Designing a minibinder against a Thermococci nucleotidyl transferase domain protein

The target was a polymerase nucleotidyl transferase domain-containing protein from Thermococci.

Target sequence: MNWQLALEKFLEKWKKKDFVEAALLTGSYAIGMETKYSDVDVYIILSDSVDWRERGNKVIDGVLIEYFANPPRQIRHYFEKDFKQNRRSAARIITIGKVLFDKTGIAKELKKEALEYMKKPFQKPDKVWIETANYFLWDGLDGVKDAKERNDPSFFYLYHLTLSRALEVYSKFLCIEVPPASKVYRLFTNEKFRKAYLFEPFPDEKFVALFLNAMQEEKVEALEELILYVFERMGRFSIDGWQLKTKTEV

Starting binder sequence: SESELFAEMVRAFRNGDYDEAKEVLEEVRRELSENGNYRKVRSFLLTFLAEMGVSLDDQIEFMREFLSMDLENADGDELFELLKKYVEKHRS

Folding the sequences together gives this model.
């Protein structure tokens, strides 16, 4: 199937519209990492004159196209919203996207803005956040241990939820972008994949080794080893003596 | 069962059925509390927030506010309003 021809047919319908200013090819096809299961991802940049956004799917000549259509103010909102969560998802999409057409120069403008977000440093979390985040991880690990002891079928769900939380907490502590869960294995194990998506290497090789081990082993001991390592790095958390003081209500 | 309560909570919030959500939360508090220990209630609600797609930062902040509440003496609506705040913040 000729995906380029299907894409051209799809774009023809959008390009004719006065409120469509640009379109980008995004996702795996934009970086040459597509598989037979990859859909063709399209990002449509609307005019700021519209008050709506759209997402959808289309099958053209047997090719599955997934698209998003947003005005620039919504795209800029996503840049900021992602950044506040130590993420760069929208900025990455715009940065790696290949311009299919650009009627107004808006795609070029948004790419410059996206690139700024790709380089923007994250704020260091405060001491209260760090202490609370450590307790949060301890609580999750304690729940995983409890589920294991009870032979609870939810053990694997709680295990991987806690593993994911450890990654996100530690990434925020390191003031780096949180590796997305859907890509983290490939980001940690495949340098070509990582570079193609413009991710920096994770700056702690021991964490990566412990994380991959916990992901593959699915054992409480492996998860605990990872979390204890995080505790050591984040300020030697101990449940003994942990306390939370709150202002009185009266 | 805990799994049935979890499914009911998710359904109630996704449907905007807040009367049902309050009733489910009250049952969660009653069934998962152990002699004034609200650890299981906390774990249940944090798992629920994760399932609803609430951000990690908001899950952590919810936990901090939860730990600050006097659940034995709290108005039944106080915990629900806290939970709703974070679910609705995520949706916007």
């Amino acid at each position: 199937m000729n995906w380029q021809l299907a894409l051209e047919k799809f774009l023809e319908k959008w390009k004719k519209k006065d409120f469509v200013e640009a379109a980008l090819l995004t996702g795996s096809y934009a970086i040459g990492m597509e598989t037979k299961y990859s859909d063709v991802d399209v990002y449509i940049i609307l005019s700021d004159s519209v008050d709506w956004r759209e997402r959808g799917n289309k099958v053209i000549d047997g090719v599955l196209i997934e698209y998003f259509a947003n005005p620039p103010r919504q795209i800029r909102h996503y840049f900021e919203k992602d950044f506040k969560q130590n993420r760069r998802s929208a900025a990455r999409i715009i940065t790696i996207g290949k311009v299919l057409f650009d009627k107004t120069g808006i795609a070029k403008e948004l790419k410059k803005e996206a690139l700024e977000y790709m380089k923007k440093p994250f704020q260091k979390p405060d001491k209260v956040w760090i202490e609370t985040a450590n307790y949060f991880l301890w609580d999750g690990l304690d729940g995983v241990k409890d589920a294991k002891e009870r032979n609870d079928p939810s053990f694997f769900y709680l295990y991987h939820l806690t593993l994911s939380r450890a990654l996100e907490v530690y990434s925020k502590f390191l003031c780096i972008e949180v590796p997305p869960a859907s890509k983290v294995y490939r980001l940690f194990t495949n340098e070509k994949f990582r570079k193609a998506y413009l991710f920096e290497p994770f700056p702690d090789e021991k964490f990566v080794a412990l994380f991959l081990n916990a992901m593959q082993e699915e054992k409480v001991e492996a998860l605990e080893e990872l979390i204890l390592y995080v505790f050591e790095r984040m300020g030697r958390f101990s449940i003994d003596g942990w306390q939370l003081k709150t202002k009185t209500e009266v | 069962s805990e799994s049935e309560l979890f499914a009911e909570m998710v359904r109630a919030f996704r449907n905007g059925d807040y009367d049902e959500a309050k009733e489910v939360l009250e049952e969660v508090r009653r069934e998962l509390s152990e002699n004034g220990n609200y650890r299981k209630v906390r774990s249940f609600l944090l798992t629920f927030l994760a399932e609803m797609g609430v951000s990690l930062d908001d899950q952590i902040e919810f936990m901090r506010e939860f730990l600050s509440m006097d659940l034995e003496n709290a108005d039944g609506d106080e915990l629900f309003e806290l939970l709703k705040k974070y679910v609705e913040k995520h949706r916007s």

All structures and binding outcomes here were computed, reflecting the predicted quality of the interface with no experiment behind them.

Trial 1. The binder received L56->Q/R64->K, both in helix 4. L56 lay against target F136, R165, E168 and V169, and R64 against target L244. Predicted affinity fell, and the starting design remained the current lead. Q56 hydrogen bonded to target S164 but left V169, while K64 kept L244 and added T132. The binder's hydrogen bonds to target W129 and R165 were lost. A polar amide may be a poor substitute for leucine beside F136 and V169, although either swap could have been responsible.

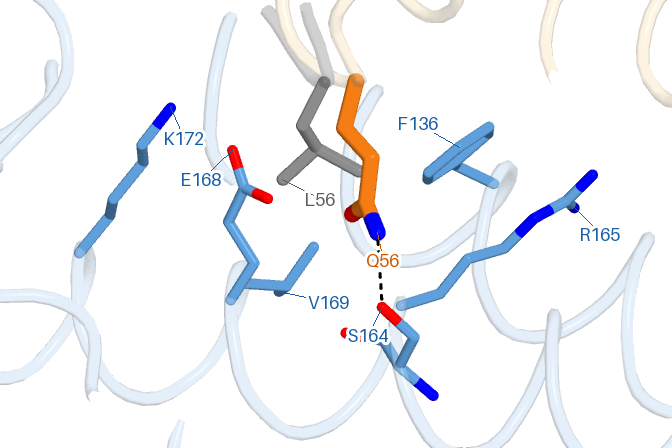
L56->Q near target F136, S164, R165, E168 and V169, with the old side chain gray, the new one orange and target residues blue. Here and below, any dashes link polar atoms that lie close in one sampled model; the discussion ignores those that don't recur across predictions.

Trial 2. R42->I/L56->I altered helices 3 and 4. Binder R42 had a hydrogen bond to target Y135 and a salt bridge to D139, and L56 occupied its site among F136, R165, E168 and V169. The variant was inferior by the score and was set aside. I42 only grazed D139, and I56 lost V169, as glutamine had. Binder D57 again gave up its hydrogen bond to target W129. Removing a charge partner for D139 was a plausible cost, and isoleucine, which branches close to the backbone, may also have fitted position 56 less well.

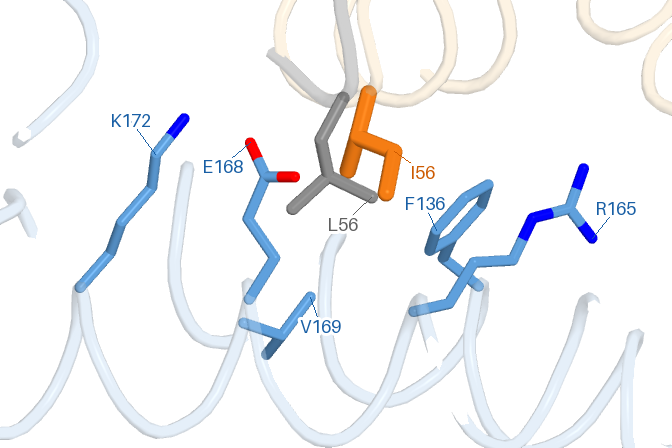
L56->I beside target F136, R165, E168, V169 and K172.

Trial 3. Next came I60->L/M63->L, on adjacent turns of helix 4. Binder I60 sat against target W129, T132, A133 and F136, and M63 against T132, Y135 and F136. Predicted affinity increased, making this variant the current lead. L60 retained all of isoleucine's partners, L63 kept Y135 and F136 but not T132, and binder R64 gained contact with target V128. Leucine favors helices and may have fitted this aromatic surface more comfortably while keeping it covered. The contributions of the two swaps could not be separated.

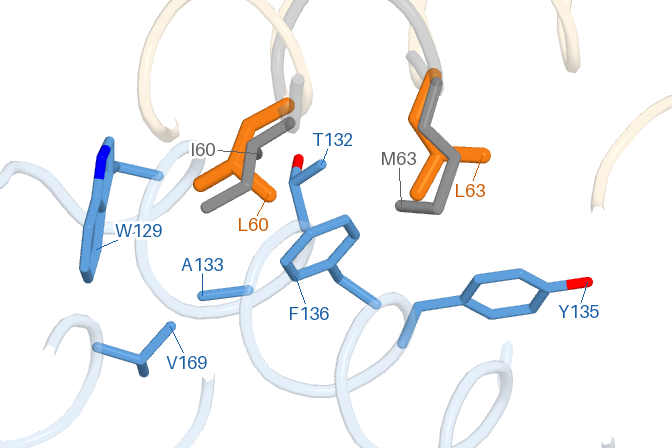
I60->L/M63->L among target W129, T132, A133, Y135 and F136.

Trial 4. In D57->I/L67->Y, both changes fell in helix 4. Binder D57 hydrogen bonded to target W129 and formed a salt bridge with K172, while L67 rested on Y135 and W242. The pair was predicted to be severely damaging and was discarded. The binder could no longer be placed reliably, so its new contacts were unknown. Isoleucine cannot make either of aspartate's polar interactions, and tyrosine may have been too bulky for the leucine site.

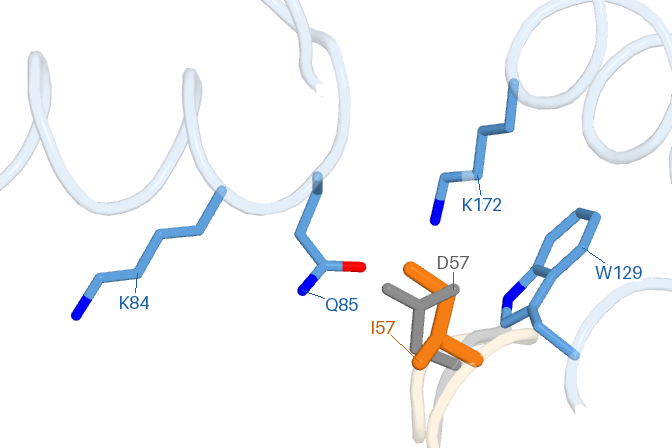
D57->I, overlaid on the earlier design's pose, with target K84, Q85, W129 and K172.

Trial 5. R42->L/T47->Y changed helix 3, where binder R42 lay along target Y135 and paired with D139, and T47 touched Y157. Predicted affinity decreased, so the current lead stood. L42 merely brushed Y135, and Y47 met L158 and L161 instead of Y157. Binder R39 picked up a salt bridge to D139, while S68 lost its hydrogen bond to target T246. As in trial 2, a hydrophobic residue at 42 accompanied a decline, suggesting that the arginine mattered, though the large ring at 47 may have contributed.

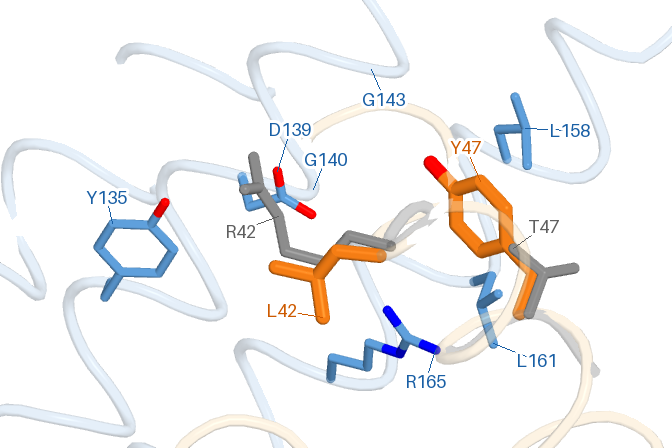
R42->L/T47->Y with target Y135, D139, L158, L161 and R165.

Trial 6. The single swap L60->A shortened the binder side chain lying against target W129, T132, A133 and F136. Predicted affinity fell sharply, and L60 was retained. The model found no dependable arrangement for the complex. A methyl group presumably could not fill the space that isoleucine or leucine had occupied. Because nothing else changed, this trial pointed to position 60 as a hydrophobic anchor.

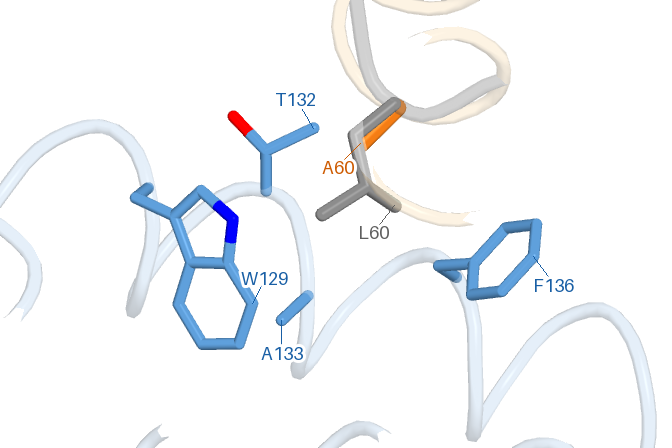
L60->A, superimposed on the earlier design's pose, with target W129, T132, A133 and F136.

Trial 7. D57->I/L60->A combined two earlier swaps. Binder D57 had engaged target W129 and K172, and L60 had covered the neighboring patch from W129 to F136. This variant was far inferior by the score and was dropped. Its placement on the target was again uncertain. Since L60->A alone had done as much, the result revealed little about the separate cost of changing D57.

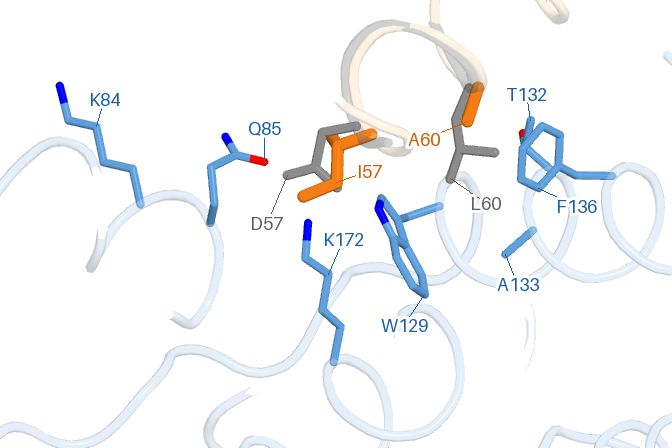
D57->I/L60->A, overlaid on the earlier design's pose, with target W129, T132, A133, F136 and K172.

Trial 8. S43->Q lengthened a helix 3 residue of the binder that had no consistent contact with the target. The swap was expected to enhance affinity and joined the current lead. Q43 lay against target D139 and hydrogen bonded to its backbone and side chain, as well as to D142. Binder R64 also gained a hydrogen bond to target T132. Glutamine's extra length probably brought hydrogen bond donors to acidic groups that serine could not steadily reach.

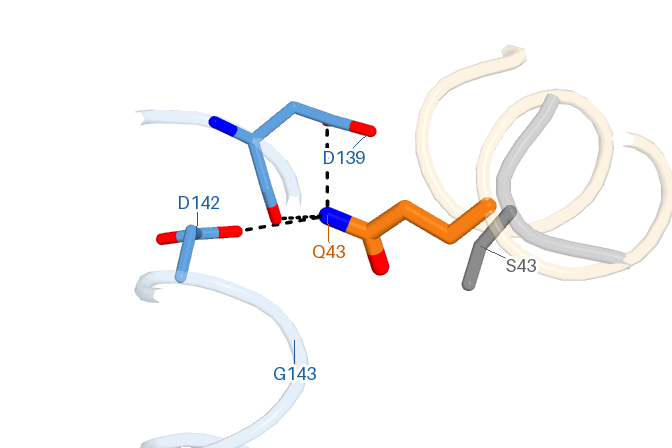
S43->Q beside target D139, D142 and G143.

Trial 9. The binder was then given Q43->L/D57->E. Q43 had been hydrogen bonded to target D139 and D142, and D57 had engaged W129 and K172. Predicted affinity decreased steeply, and neither swap was kept. L43 touched target L158 in place of the aspartates, and binder E51 lost a hydrogen bond to Y157. E57 preserved both interactions of D57. Loss of the polar network at 43 therefore seemed the likelier cause, although a cost from the longer acid at 57 could not be excluded.

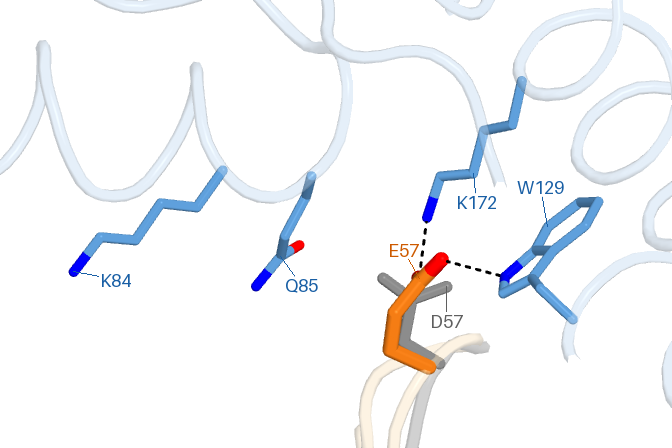
D57->E with target K84, Q85, W129 and K172.

Trial 10. A7->R/K40->R placed arginines in helices 1 and 3. Binder A7 had no regular target partner, and K40 made only slight contact with target D146. The variant proved superior by the score and became the current lead. R7 remained out of steady contact, and R40 lay near target R150, a like charge. Binder R39 gained a salt bridge to D146, and R42 settled against D139. The new residues' own contacts did not explain the gain, which may have come indirectly through these neighbors.

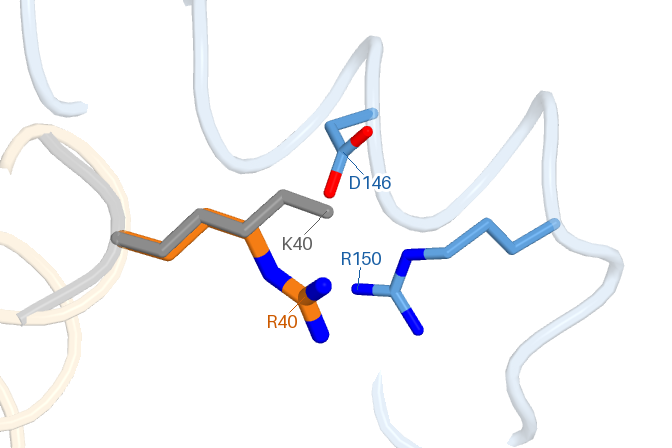
K40->R near target D146 and R150.

Trial 11. L60->H/L63->K replaced the binder leucines facing target W129, T132, A133, Y135 and F136. Together the swaps were expected to reduce affinity greatly, and the leucines stayed. No trustworthy model of the complex emerged. Burying a polar ring and a charged amine against this largely nonpolar surface would probably cost their interactions with water and return little. That reading agreed with trial 6, although neither swap was tested alone.

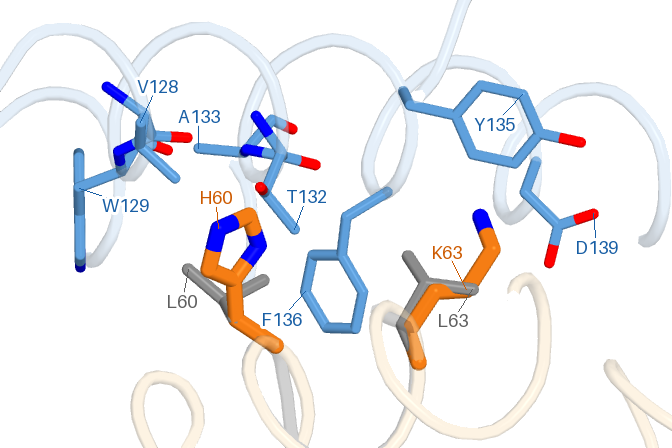
L60->H/L63->K, laid over the earlier design's pose, with target W129, T132, A133, Y135 and F136.

Trial 12. T47->A/S92->N changed a helix 3 residue touching target Y157 and the binder's last residue, which had no lasting target contact. The pair was predicted to be tolerated, with essentially no change, and the current lead was kept. A47 made only glancing contact with Y157, L161 and R165, and N92 found no partner. Threonine's contact with Y157 apparently contributed little.

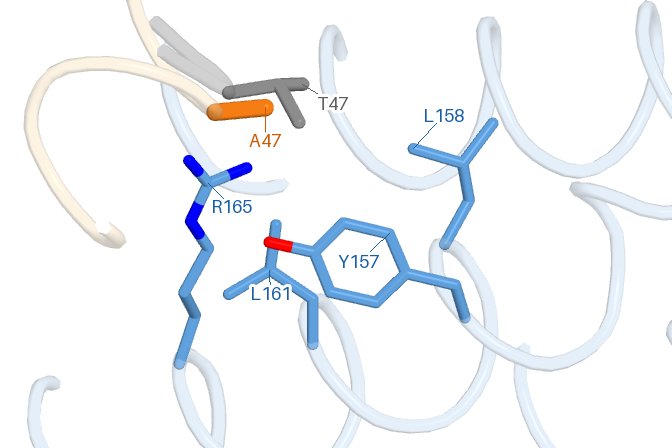
T47->A near target Y157, L158, L161 and R165.

Trial 13. T47->A/S68->A trimmed binder T47, next to target Y157, and S68, which touched and hydrogen bonded to T246. Predicted affinity held about level, and the swaps were not adopted. A47 again skimmed the target, while A68 stayed against T246 without the hydrogen bond. Binder A50 lost contact with target L161, and Q59 with F136 and R165. These interactions seemed individually less important than the packing at position 60.

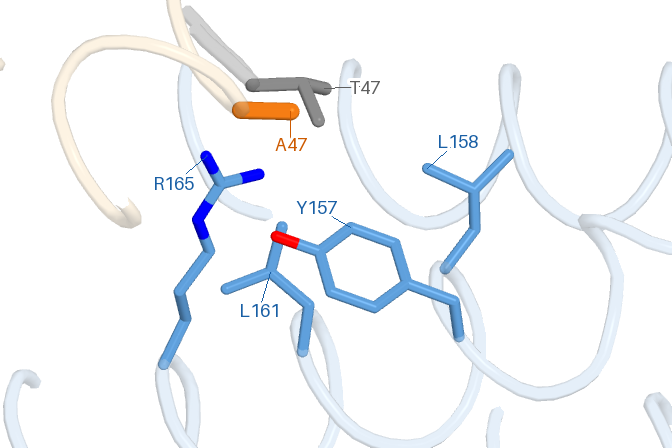
T47->A with target Y157, L158, L161 and R165.

Trial 14. R42->P was tested alone. Binder R42 lay against target Y135 and D139 and formed a salt bridge with the latter. Predicted affinity fell, so arginine was retained. P42 scarcely reached D139, and the salt bridge to target D146 passed from binder R39 to R40. Every replacement at 42 had now removed the positive charge and accompanied a decline, consistent with a useful pairing with D139. Proline could also have strained helix 3, so charge need not have been the whole explanation.

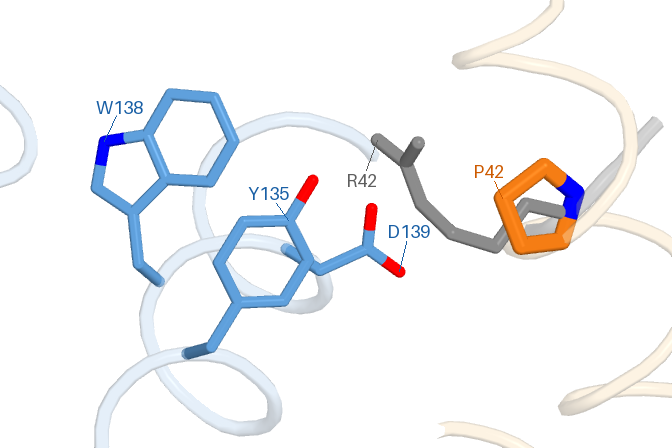
R42->P beside target Y135, W138 and D139.

Trial 15. S3->M changed a helix 1 residue of the binder that lacked any steady target contact. The variant was about equal by the score, leaving the current lead in place. M3 was likewise unengaged. Added hydrophobic bulk presumably offered nothing without a surface to rest against.

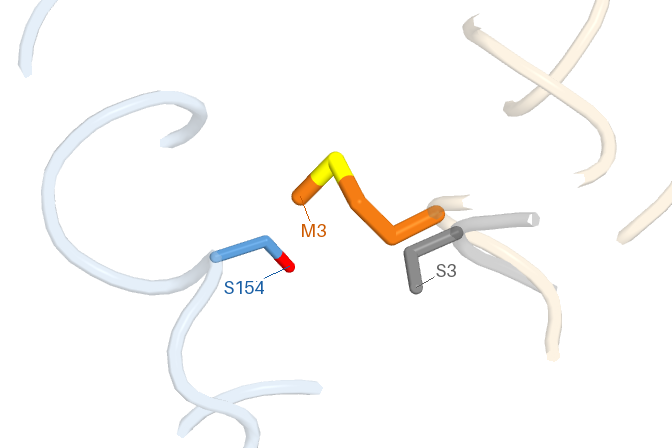
S3->M with target S154.

Trial 16. L63->P/L67->V altered helix 4, where binder L63 contacted target Y135 and F136, and L67 contacted Y135 and W242. The combination was predicted to be highly damaging and was rejected. The binder's position could not be modelled with confidence. Proline lacks the backbone hydrogen needed within a helix and may have distorted it, while the shorter valine may have fallen short of the aromatic rings. Their separate effects remained unknown.

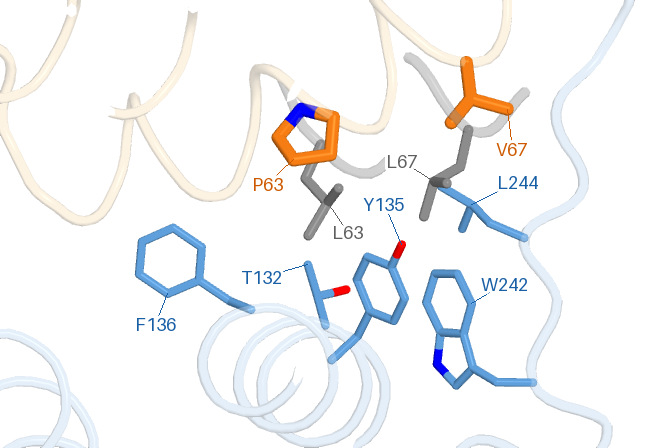
L63->P/L67->V, superimposed on the earlier design's pose, with target Y135, F136 and W242.

Trial 17. T47->I/R64->M replaced binder T47, beside target Y157, and R64, which lay against V128 and T132. Predicted affinity decreased, and the current lead was unchanged. I47 touched L158 instead of Y157, M64 touched T132 and L244, and binder S68 lost contact with target T246. Since alanine had been tolerated at 47, whereas isoleucine and tyrosine both appeared in inferior variants, extra bulk there may have shifted the binder. Loss of arginine at 64, shared with trial 1, was an equally possible cause.

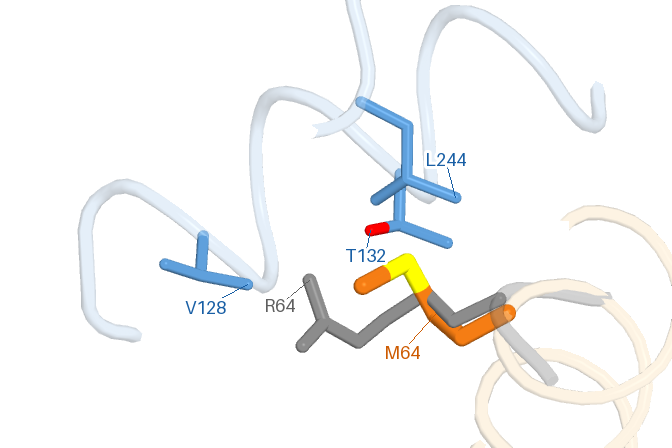
R64->M near target V128, T132 and L244.

The best design overall came from trial 10 and carried A7->R/K40->R/S43->Q/I60->L/M63->L. It was far superior to the starting design by the score, and its interface was predicted with confidence.

Final binder sequence: SESELFREMVRAFRNGDYDEAKEVLEEVRRELSENGNYRRVRQFLLTFLAEMGVSLDDQLEFLREFLSMDLENADGDELFELLKKYVEKHRS

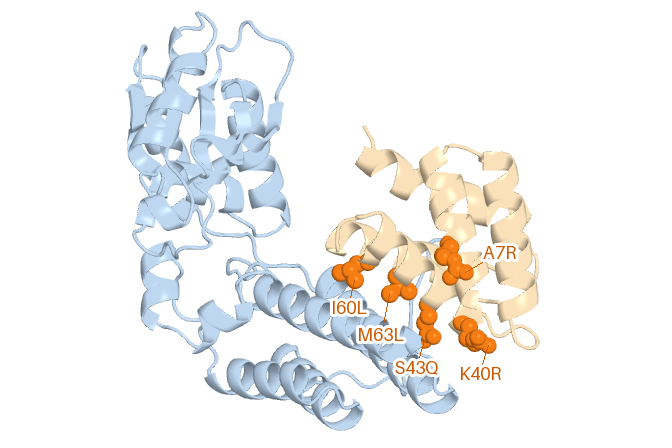
The whole final complex, with the target pale blue, the binder pale orange and side chains that differ from the start as orange spheres.

For this target, the predictions favored a binder whose helix 4 laid aliphatic side chains across target W129, F136, Y135 and W242. Leucine at binder position 60 was the best-supported anchor, accompanied by leucines at 56, 63 and 67 and an acid at 57 facing target W129 and K172. On helix 3, they favored positive charges and hydrogen bond donors opposite target D139, D142 and D146, particularly R42 and Q43, with R39 also forming salt bridges. Small residues sufficed at 47 and 68, and the swaps at 3 and 92 made little difference.

The predictions argued against shrinking position 60 to alanine or placing proline in either contact helix. With less certainty, because the swaps came in pairs, they also disfavored polar or charged residues at 56, 60 and 63, hydrophobic replacements at 42, 43 and 57, bulk at 47, and replacing R64 or L67.